How do you grip a surface where exposed aromatic rings and glycine-rich stretches of helix lie right beside a carboxylate and several amides? A binder has to cover the greasy parts without leaving buried polar groups unpaired. That was the problem posed by this site on a bacteriocin immunity protein from Companilactobacillus.

The target sequence was: MNKLETENNIKKSQELIKALEDLLIKRDDYKTNSGLQDITDVLEQVNKTVAKNKYPERLISKLVSYIYSMGPANKIFFPKDQESLINDLGVIGQKAGNAGLYYASFDTKADFFKGL

The starting nanobody (VHH) was: QVQLQESGGGLVQAGGSLRLSCAASGGTSSLKIMGWFRQAPGKEREFVAASLVNFNVTYYADSVRGRFTISRDNAKNTVYLEMNSLKPEDTAVYYCAAQKEFSLYGLTEEKYDFWGQGTQVTVSS

Structure prediction before any mutation:
Amino acid sequence: MNKLETENNIKKSQELIKALEDLLIKRDDYKTNSGLQDITDVLEQVNKTVAKNKYPERLISKLVSYIYSMGPANKIFFPKDQESLINDLGVIGQKAGNAGLYYASFDTKADFFKGL
Amino acid sequence: QVQLQESGGGLVQAGGSLRLSCAASGGTSSLKIMGWFRQAPGKEREFVAASLVNFNVTYYADSVRGRFTISRDNAKNTVYLEMNSLKPEDTAVYYCAAQKEFSLYGLTEEKYDFWGQGTQVTVSS
């Protein structure tokens, strides 16, 4: 992947992350669902660090894997507008190829942060 | 169109193990989720396990968590269900199923576009 393509992926990822975070914070269940709060904490940290990351698309793949794992585990239902943003991030994360695949489960958001 | 073919069913003693396979063919690049459902005699078909195709994320019904393991081989478009510590209550026809669209809340059978013919698993006491 060339530098221009990577820069475009970073910019698009940050836009998608911000949009998703804004929708999640506005949910009626946000204040009472610790899984949603954990997801927004991870989104905020990825947004701050993705531009400096050596492999930005791998970080986005990790983010998407985290959200897909944590949603059902915390009984979070994502409406179409939220799901679409997560899927768009997934398209970017898939550009990492096999190097973006994670074989370990996430038990906590601390597990996510260990590889930043 | 996408075709799903199950294999590996059979008769096994309680406490034993089986491994089911499901091979997908025909237009498989659009698949996002592959998984397993089961139907016992006189009961409705129920979700067992599912795996995302492009991410290492898996889901399990509470009744099988810790005993069953879903895995997949994307190069072969194949999903596996390793069933351990089998109980007579696991006796059912097991169906492979697949979805084309990402839906995190779509672990119900109505969200699955493609279905296999089923393979019988019988657990004797």

All structures and binding effects described here were computed, and none was measured. Numbering runs sequentially along each chain and follows no antibody scheme.

In the starting model, the binder's CDR2 lay across target V64, S65, Y68 and P72, while CDR3 reached target Y68, F77, F78, E83 and N87. Every swap was made in the nanobody, on the best design so far, which I call the current lead.

The first design combined E101R, F102W and L104N, and gave a predicted gain. W102 kept the phenylalanine's contacts with target Y68 and N87, extended to G90 and Q94, and hydrogen-bonded to N87 through its backbone. N104 gave up leucine's packing against target Y68 and F78 to touch F77, adding hydrogen bonds to E83 and the F78 backbone. Binder position 101 had no lasting contact either way. A broader ring and a polar partner for the carboxylate plausibly both helped, though neither was isolated. All three swaps went into the current lead.

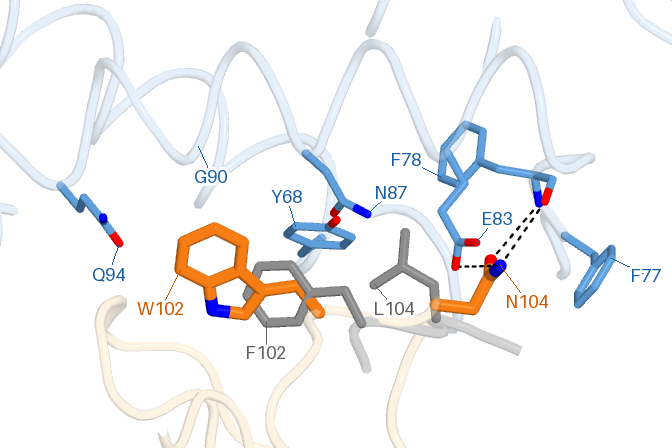
F102W and L104N, with old side chains in gray, new ones in orange, and target residues including Y68, E83 and N87 in blue. In every panel, a dashed line is a polar contact in that particular model; the text goes by what most predictions agree on, which may be fewer bonds.

With V57I, W102L and Y105R, predicted binding was greatly reduced. The model could not place this binder reliably, so only the old contacts offered clues. V57 had rested on target S65 and Y68, W102 had spanned Y68 to Q94, and Y105 had nestled among Y68, G71, P72 and F78. Exchanging both aromatic side chains probably removed too much packing.

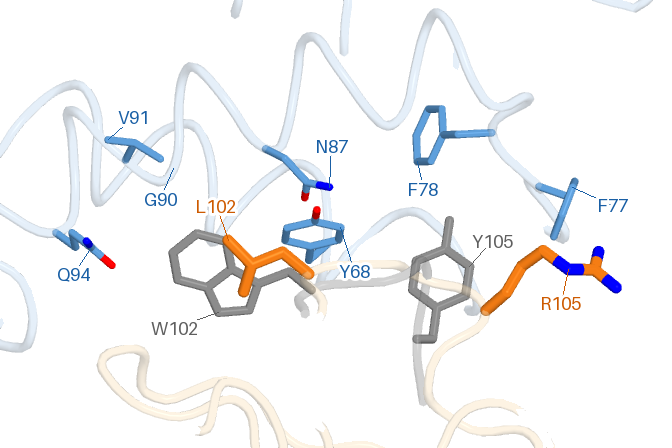
Y105R and W102L laid onto the earlier pose, near target Y68, F78, N87 and Q94.

Pairing S103R with N104V produced a large predicted loss, and no trustworthy complex emerged. S103 had only grazed target E83, whereas N104 had hydrogen-bonded to it and to the F78 backbone. A valine side chain cannot make those bonds, and offering the carboxylate an arginine did not rescue the design.

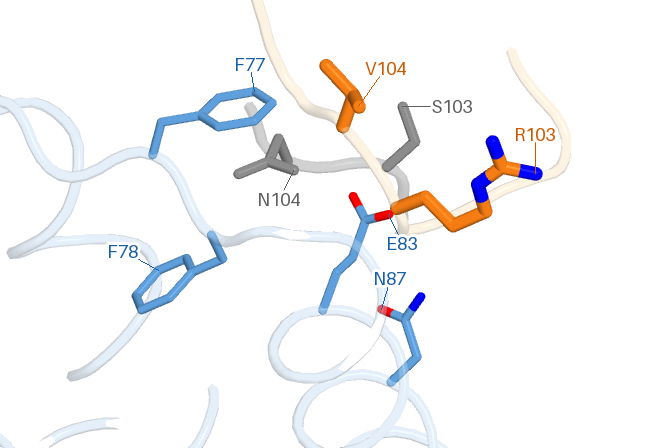
N104V and S103R superimposed on the earlier pose, with target F77, F78, E83 and N87.

I33A, W102F and N104P together were predicted to be severely damaging. The binding geometry was uncertain, but proline lacks both an amide side chain and a backbone NH, the groups through which N104 had engaged target E83. Returning to F102 presumably also shortened the reach toward target G90 and Q94. Binder I33 had made no persistent contact.

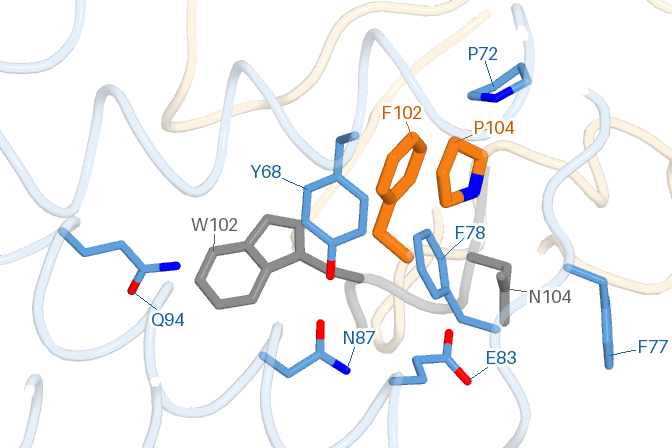
W102F and N104P beside target Y68, F77, F78, E83 and N87.

Y105F alone brought a predicted loss. The ring still sat against target Y68, G71, P72 and F78, but without its hydroxyl the hydrogen bond to the target I76 backbone disappeared. Binder N104 also lost its side-chain bond to target E83, and Y59 its packing on Y68. New contacts from binder F55 and S103 did not compensate, suggesting that the hydroxyl helped position the loop.

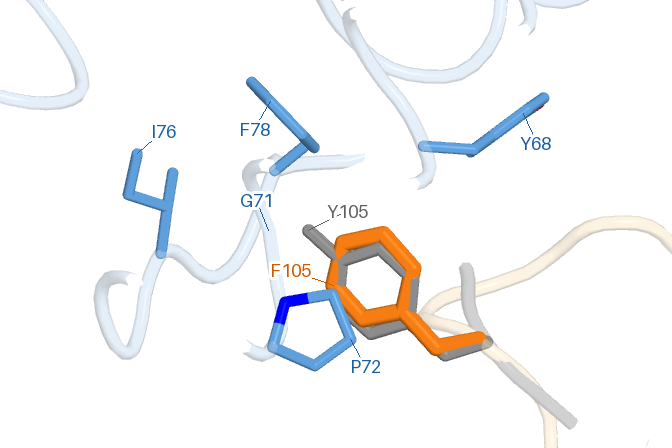
Y105F among target Y68, G71, P72, I76 and F78.

Next came R101E, W102Y and N104L, which reduced predicted binding. This nearly restored the starting CDR3. Binder Y102 covered only target Y68 and N87, L104 traded the amide's hydrogen bonds for packing on Y68 and F78, and Y105 slid back toward F77. Binder E101 formed a salt bridge with target K80, a reminder that one attractive new contact need not improve a whole interface.

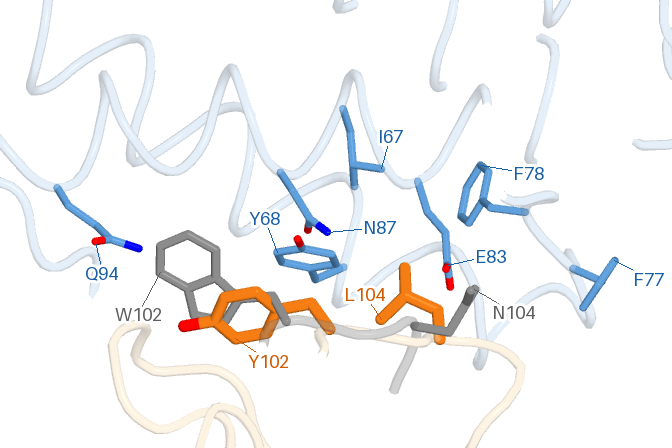
W102Y and N104L with target Y68, F78, E83, N87 and Q94.

N54W left predicted binding essentially unchanged. The asparagine had just brushed target Q94 and L101, while the indole lay against Q94 and G97. Elsewhere, binder R101 gained a salt bridge to target E83, as N104 released E83 and bonded to the I76 backbone. These gains and losses may have cancelled, and the current lead kept N54.

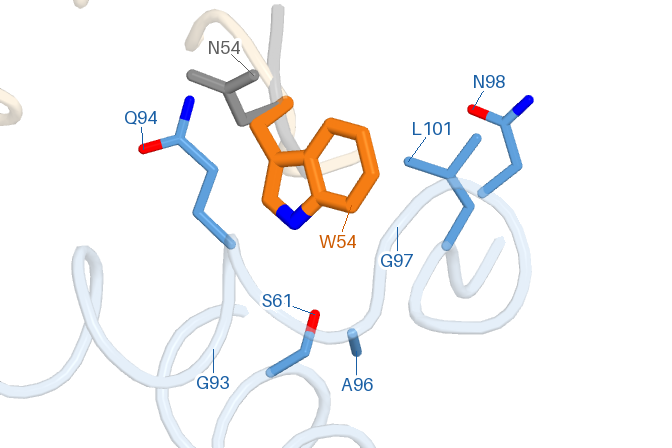
N54W near target S61, G93, Q94, G97 and L101.

A large predicted loss followed from N56D plus Y105F, with no dependable placement of the binder. N56 had leaned on target Y103. Since Y105F alone had cost less, the aspartate apparently added harm, perhaps because a charge is expensive to desolvate beside an aromatic ring.

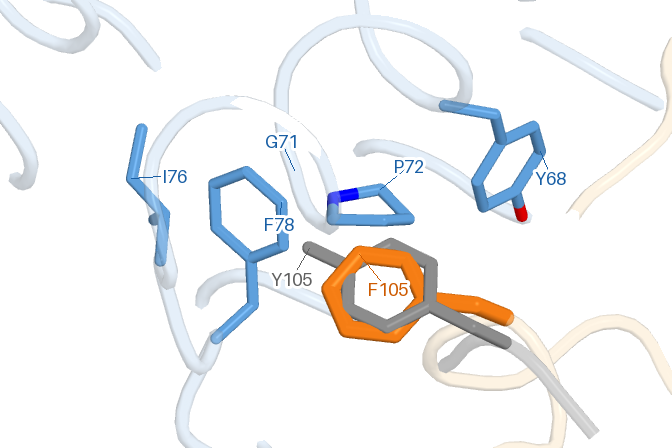
Y105F shown with target Y68, G71, P72, I76 and F78.

Combining N104G with Y105F was predicted to be very damaging, and the model found no convincing arrangement. The pair removed the side-chain groups that had bonded to target E83 and to the I76 and F78 backbones. Glycine may also have loosened CDR3, making the bound shape costlier to adopt.

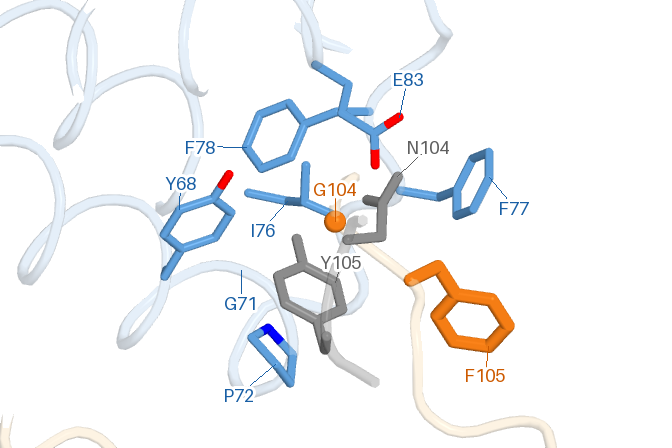
Y105F and N104G laid onto the earlier pose, around target I76, F77, F78 and E83.

Under F55D, Y59F and S103H, predicted binding fell sharply. No reliable pose remained to inspect. F55 had covered target S61, V64 and G90, an uncharged patch that seems a poor home for aspartate. However, Y59F also deleted the hydroxyl that had bonded to the target Y68 backbone, and H103 added bulk near E83, so the blame could not be assigned.

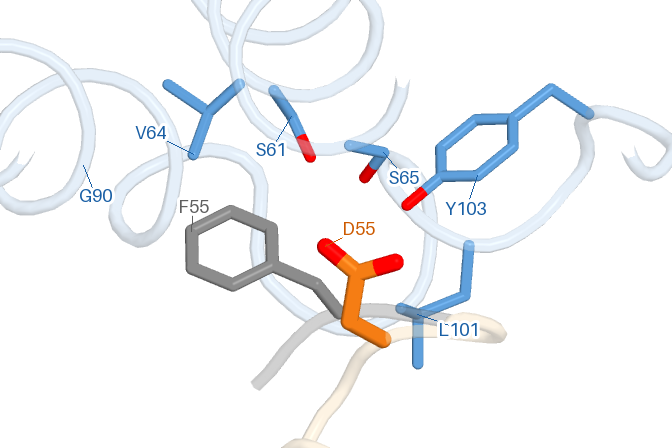
F55D placed on the earlier pose, facing target S61, V64 and G90.

N54W together with L107D improved predicted binding. W54 again lay on target Q94 and G97, where glycine leaves room for a flat ring. Binder N104 moved its hydrogen bond from the target F78 backbone to that of I76, packed against F78 and lost its backbone bond to E83, while Y105 met F77. Because N54W alone had been neutral, L107D evidently made the difference in this background. Neither residue at binder position 107 had a stable target contact, so the contacts did not explain why. Both swaps joined the current lead.

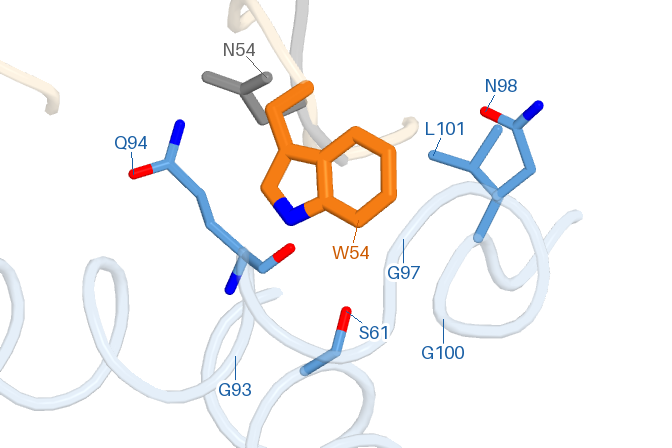
N54W alongside target G93, Q94, G97, G100 and L101.

The design carrying S103F and Y105H suffered a large predicted loss and could not be docked with confidence. S103 had sat at the fringe of target Y68 and E83, where a phenyl ring may not have fitted. Histidine also offered a smaller, more polar face to target F77 than Y105 had.

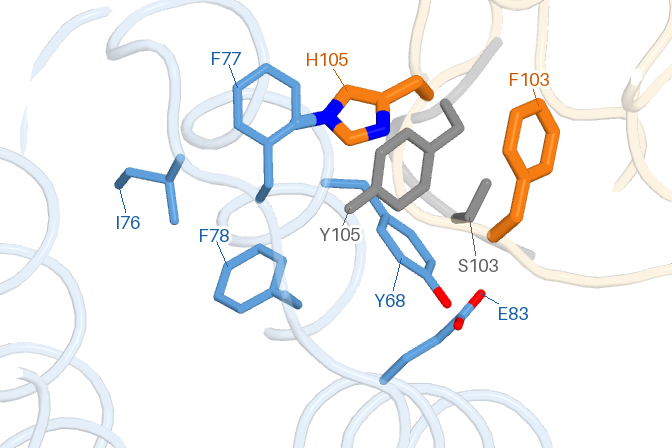
Y105H and S103F near target Y68, F77, F78 and E83.

W102M with N104Y was predicted to be highly damaging. Methionine touched only target Y68, giving up the tryptophan's packing on N87, G90 and Q94 along with its backbone hydrogen bonds. Binder Y104 still met target Y68, P72 and F78, but lost F77 and the bond to the I76 backbone. Hydrophobic bulk alone seemed a poor substitute for matching shape and hydrogen bonding.

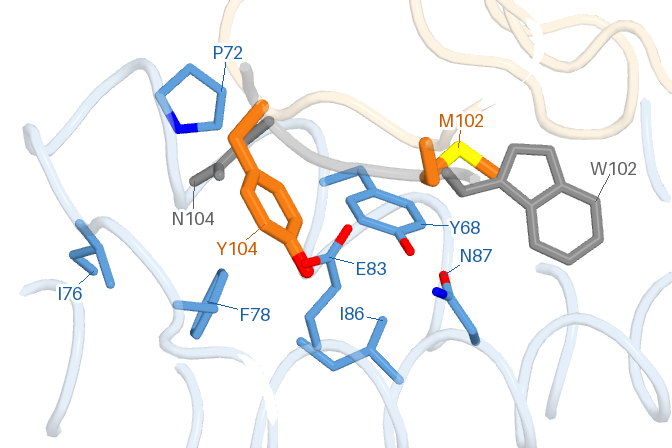
N104Y and W102M with target Y68, P72, I76, F78 and N87.

Swapping in V57Y and R101T greatly reduced predicted binding, leaving the pose unresolved. The compact V57 had fitted against target S65 and Y68, where tyrosine may have been too large. By this stage binder R101 held a salt bridge to target E83, which threonine could not supply. Either change could have been responsible.

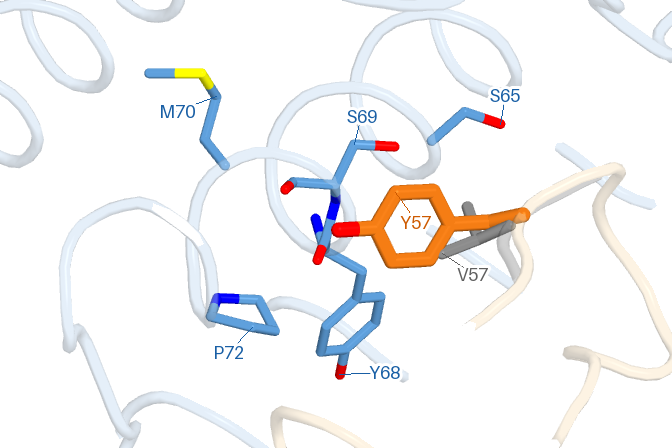
V57Y overlaid on the earlier pose, beside target S65, Y68, S69 and P72.

The single CDR1 swap I33T yielded a predicted gain. Neither side chain touched the target consistently, yet binder S103 acquired a hydrogen bond to target E83, and Y105 added packing against F78. The effect was presumably indirect, with the smaller, more polar residue letting CDR3 settle differently. T33 was carried forward in the current lead.

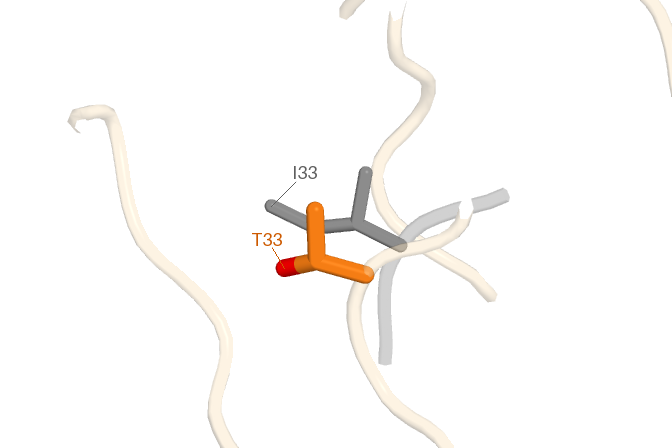
I33T, with no target residue close enough to be drawn.

For F55L, Y59F and Y105V, the result was a large predicted loss. Each replacement kept only part of its predecessor's role. L55 held target V64 but not S61 or G90, F59 held P72 but lost the bond to the Y68 backbone, and V105 held F77 but not F78. Binder W54 and N104 also shed contacts, consistent with an interface loosened in both loops.

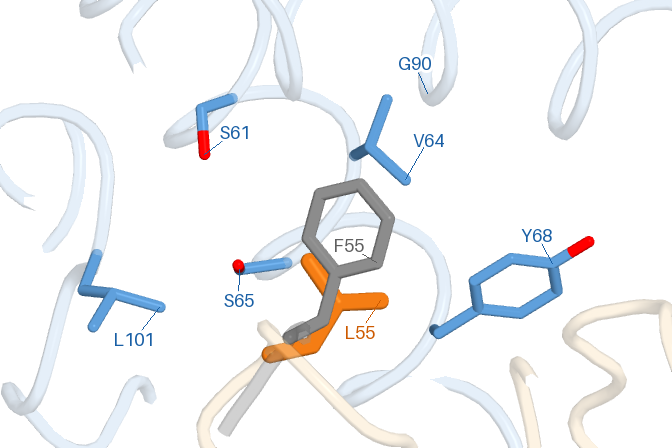
F55L near target S61, V64, Y68 and G90.

L52E, F55N and N56A were predicted to be strongly damaging, and gave no credible bound structure. L52 had rested on target Y68 and F55 on the V64 patch, so polar replacements probably suited neither surface. Alanine also could not reproduce the hydrogen bond from binder N56 to the backbone of target Y102.

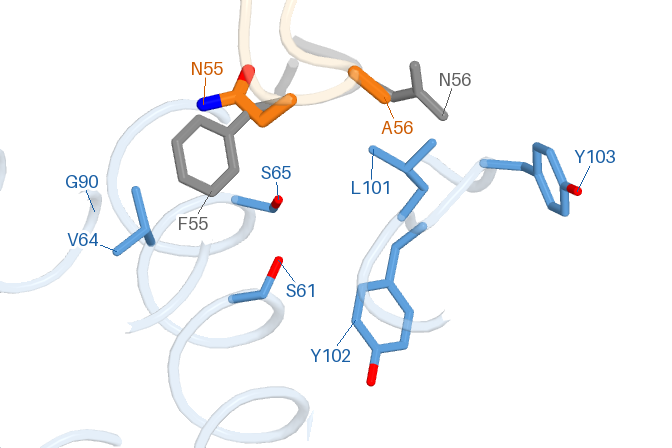
F55N and N56A laid onto the earlier pose, with target S61, V64, G90, Y102 and Y103.

The best design overall carried I33T, N54W, E101R, F102W, L104N and L107D. Its predicted binding was far better than that of the starting nanobody, and its interface was modelled with confidence.

Its sequence was: QVQLQESGGGLVQAGGSLRLSCAASGGTSSLKTMGWFRQAPGKEREFVAASLVWFNVTYYADSVRGRFTISRDNAKNTVYLEMNSLKPEDTAVYYCAAQKRWSNYGDTEEKYDFWGQGTQVTVSS

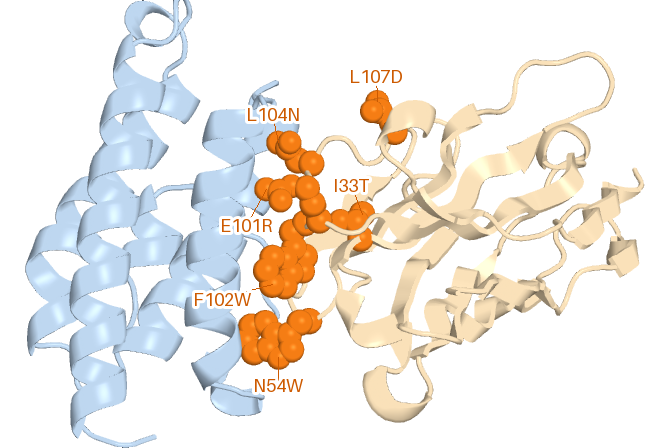
The whole final complex, with the target in pale blue, the binder in pale orange, and side chains that differ from the start as orange spheres.

For this target, the predictions favored surrounding Y68, here with binder L52, V57, Y59, W102 and N104, and laying broad rings over the glycine-rich helical surface. Binder W102 covered target N87, G90, V91 and Q94, and F55 covered S61, V64 and G90. W54 spread around target G93 and G97, although on its own it was merely predicted to be tolerated.

The polar side of the site favored specific partners: an arginine at binder 101 and a small hydroxyl at 103 for target E83, an asparagine at 104 for the target I76 backbone, and binder Y59 and N56 for other backbone groups. Tyrosine remained the preferred residue at binder 105, against target F77 and F78. Away from direct contact, the models favored the more polar T33 and, alongside W54, D107.

The predictions argued against shrinking the binder's aromatics at 55, 102 and 105, replacing N104, crowding 57 or 103, and putting acids on the CDR2 contact face. Most of those warnings came from combined swaps, so they apply more firmly to the overall pattern than to any single position.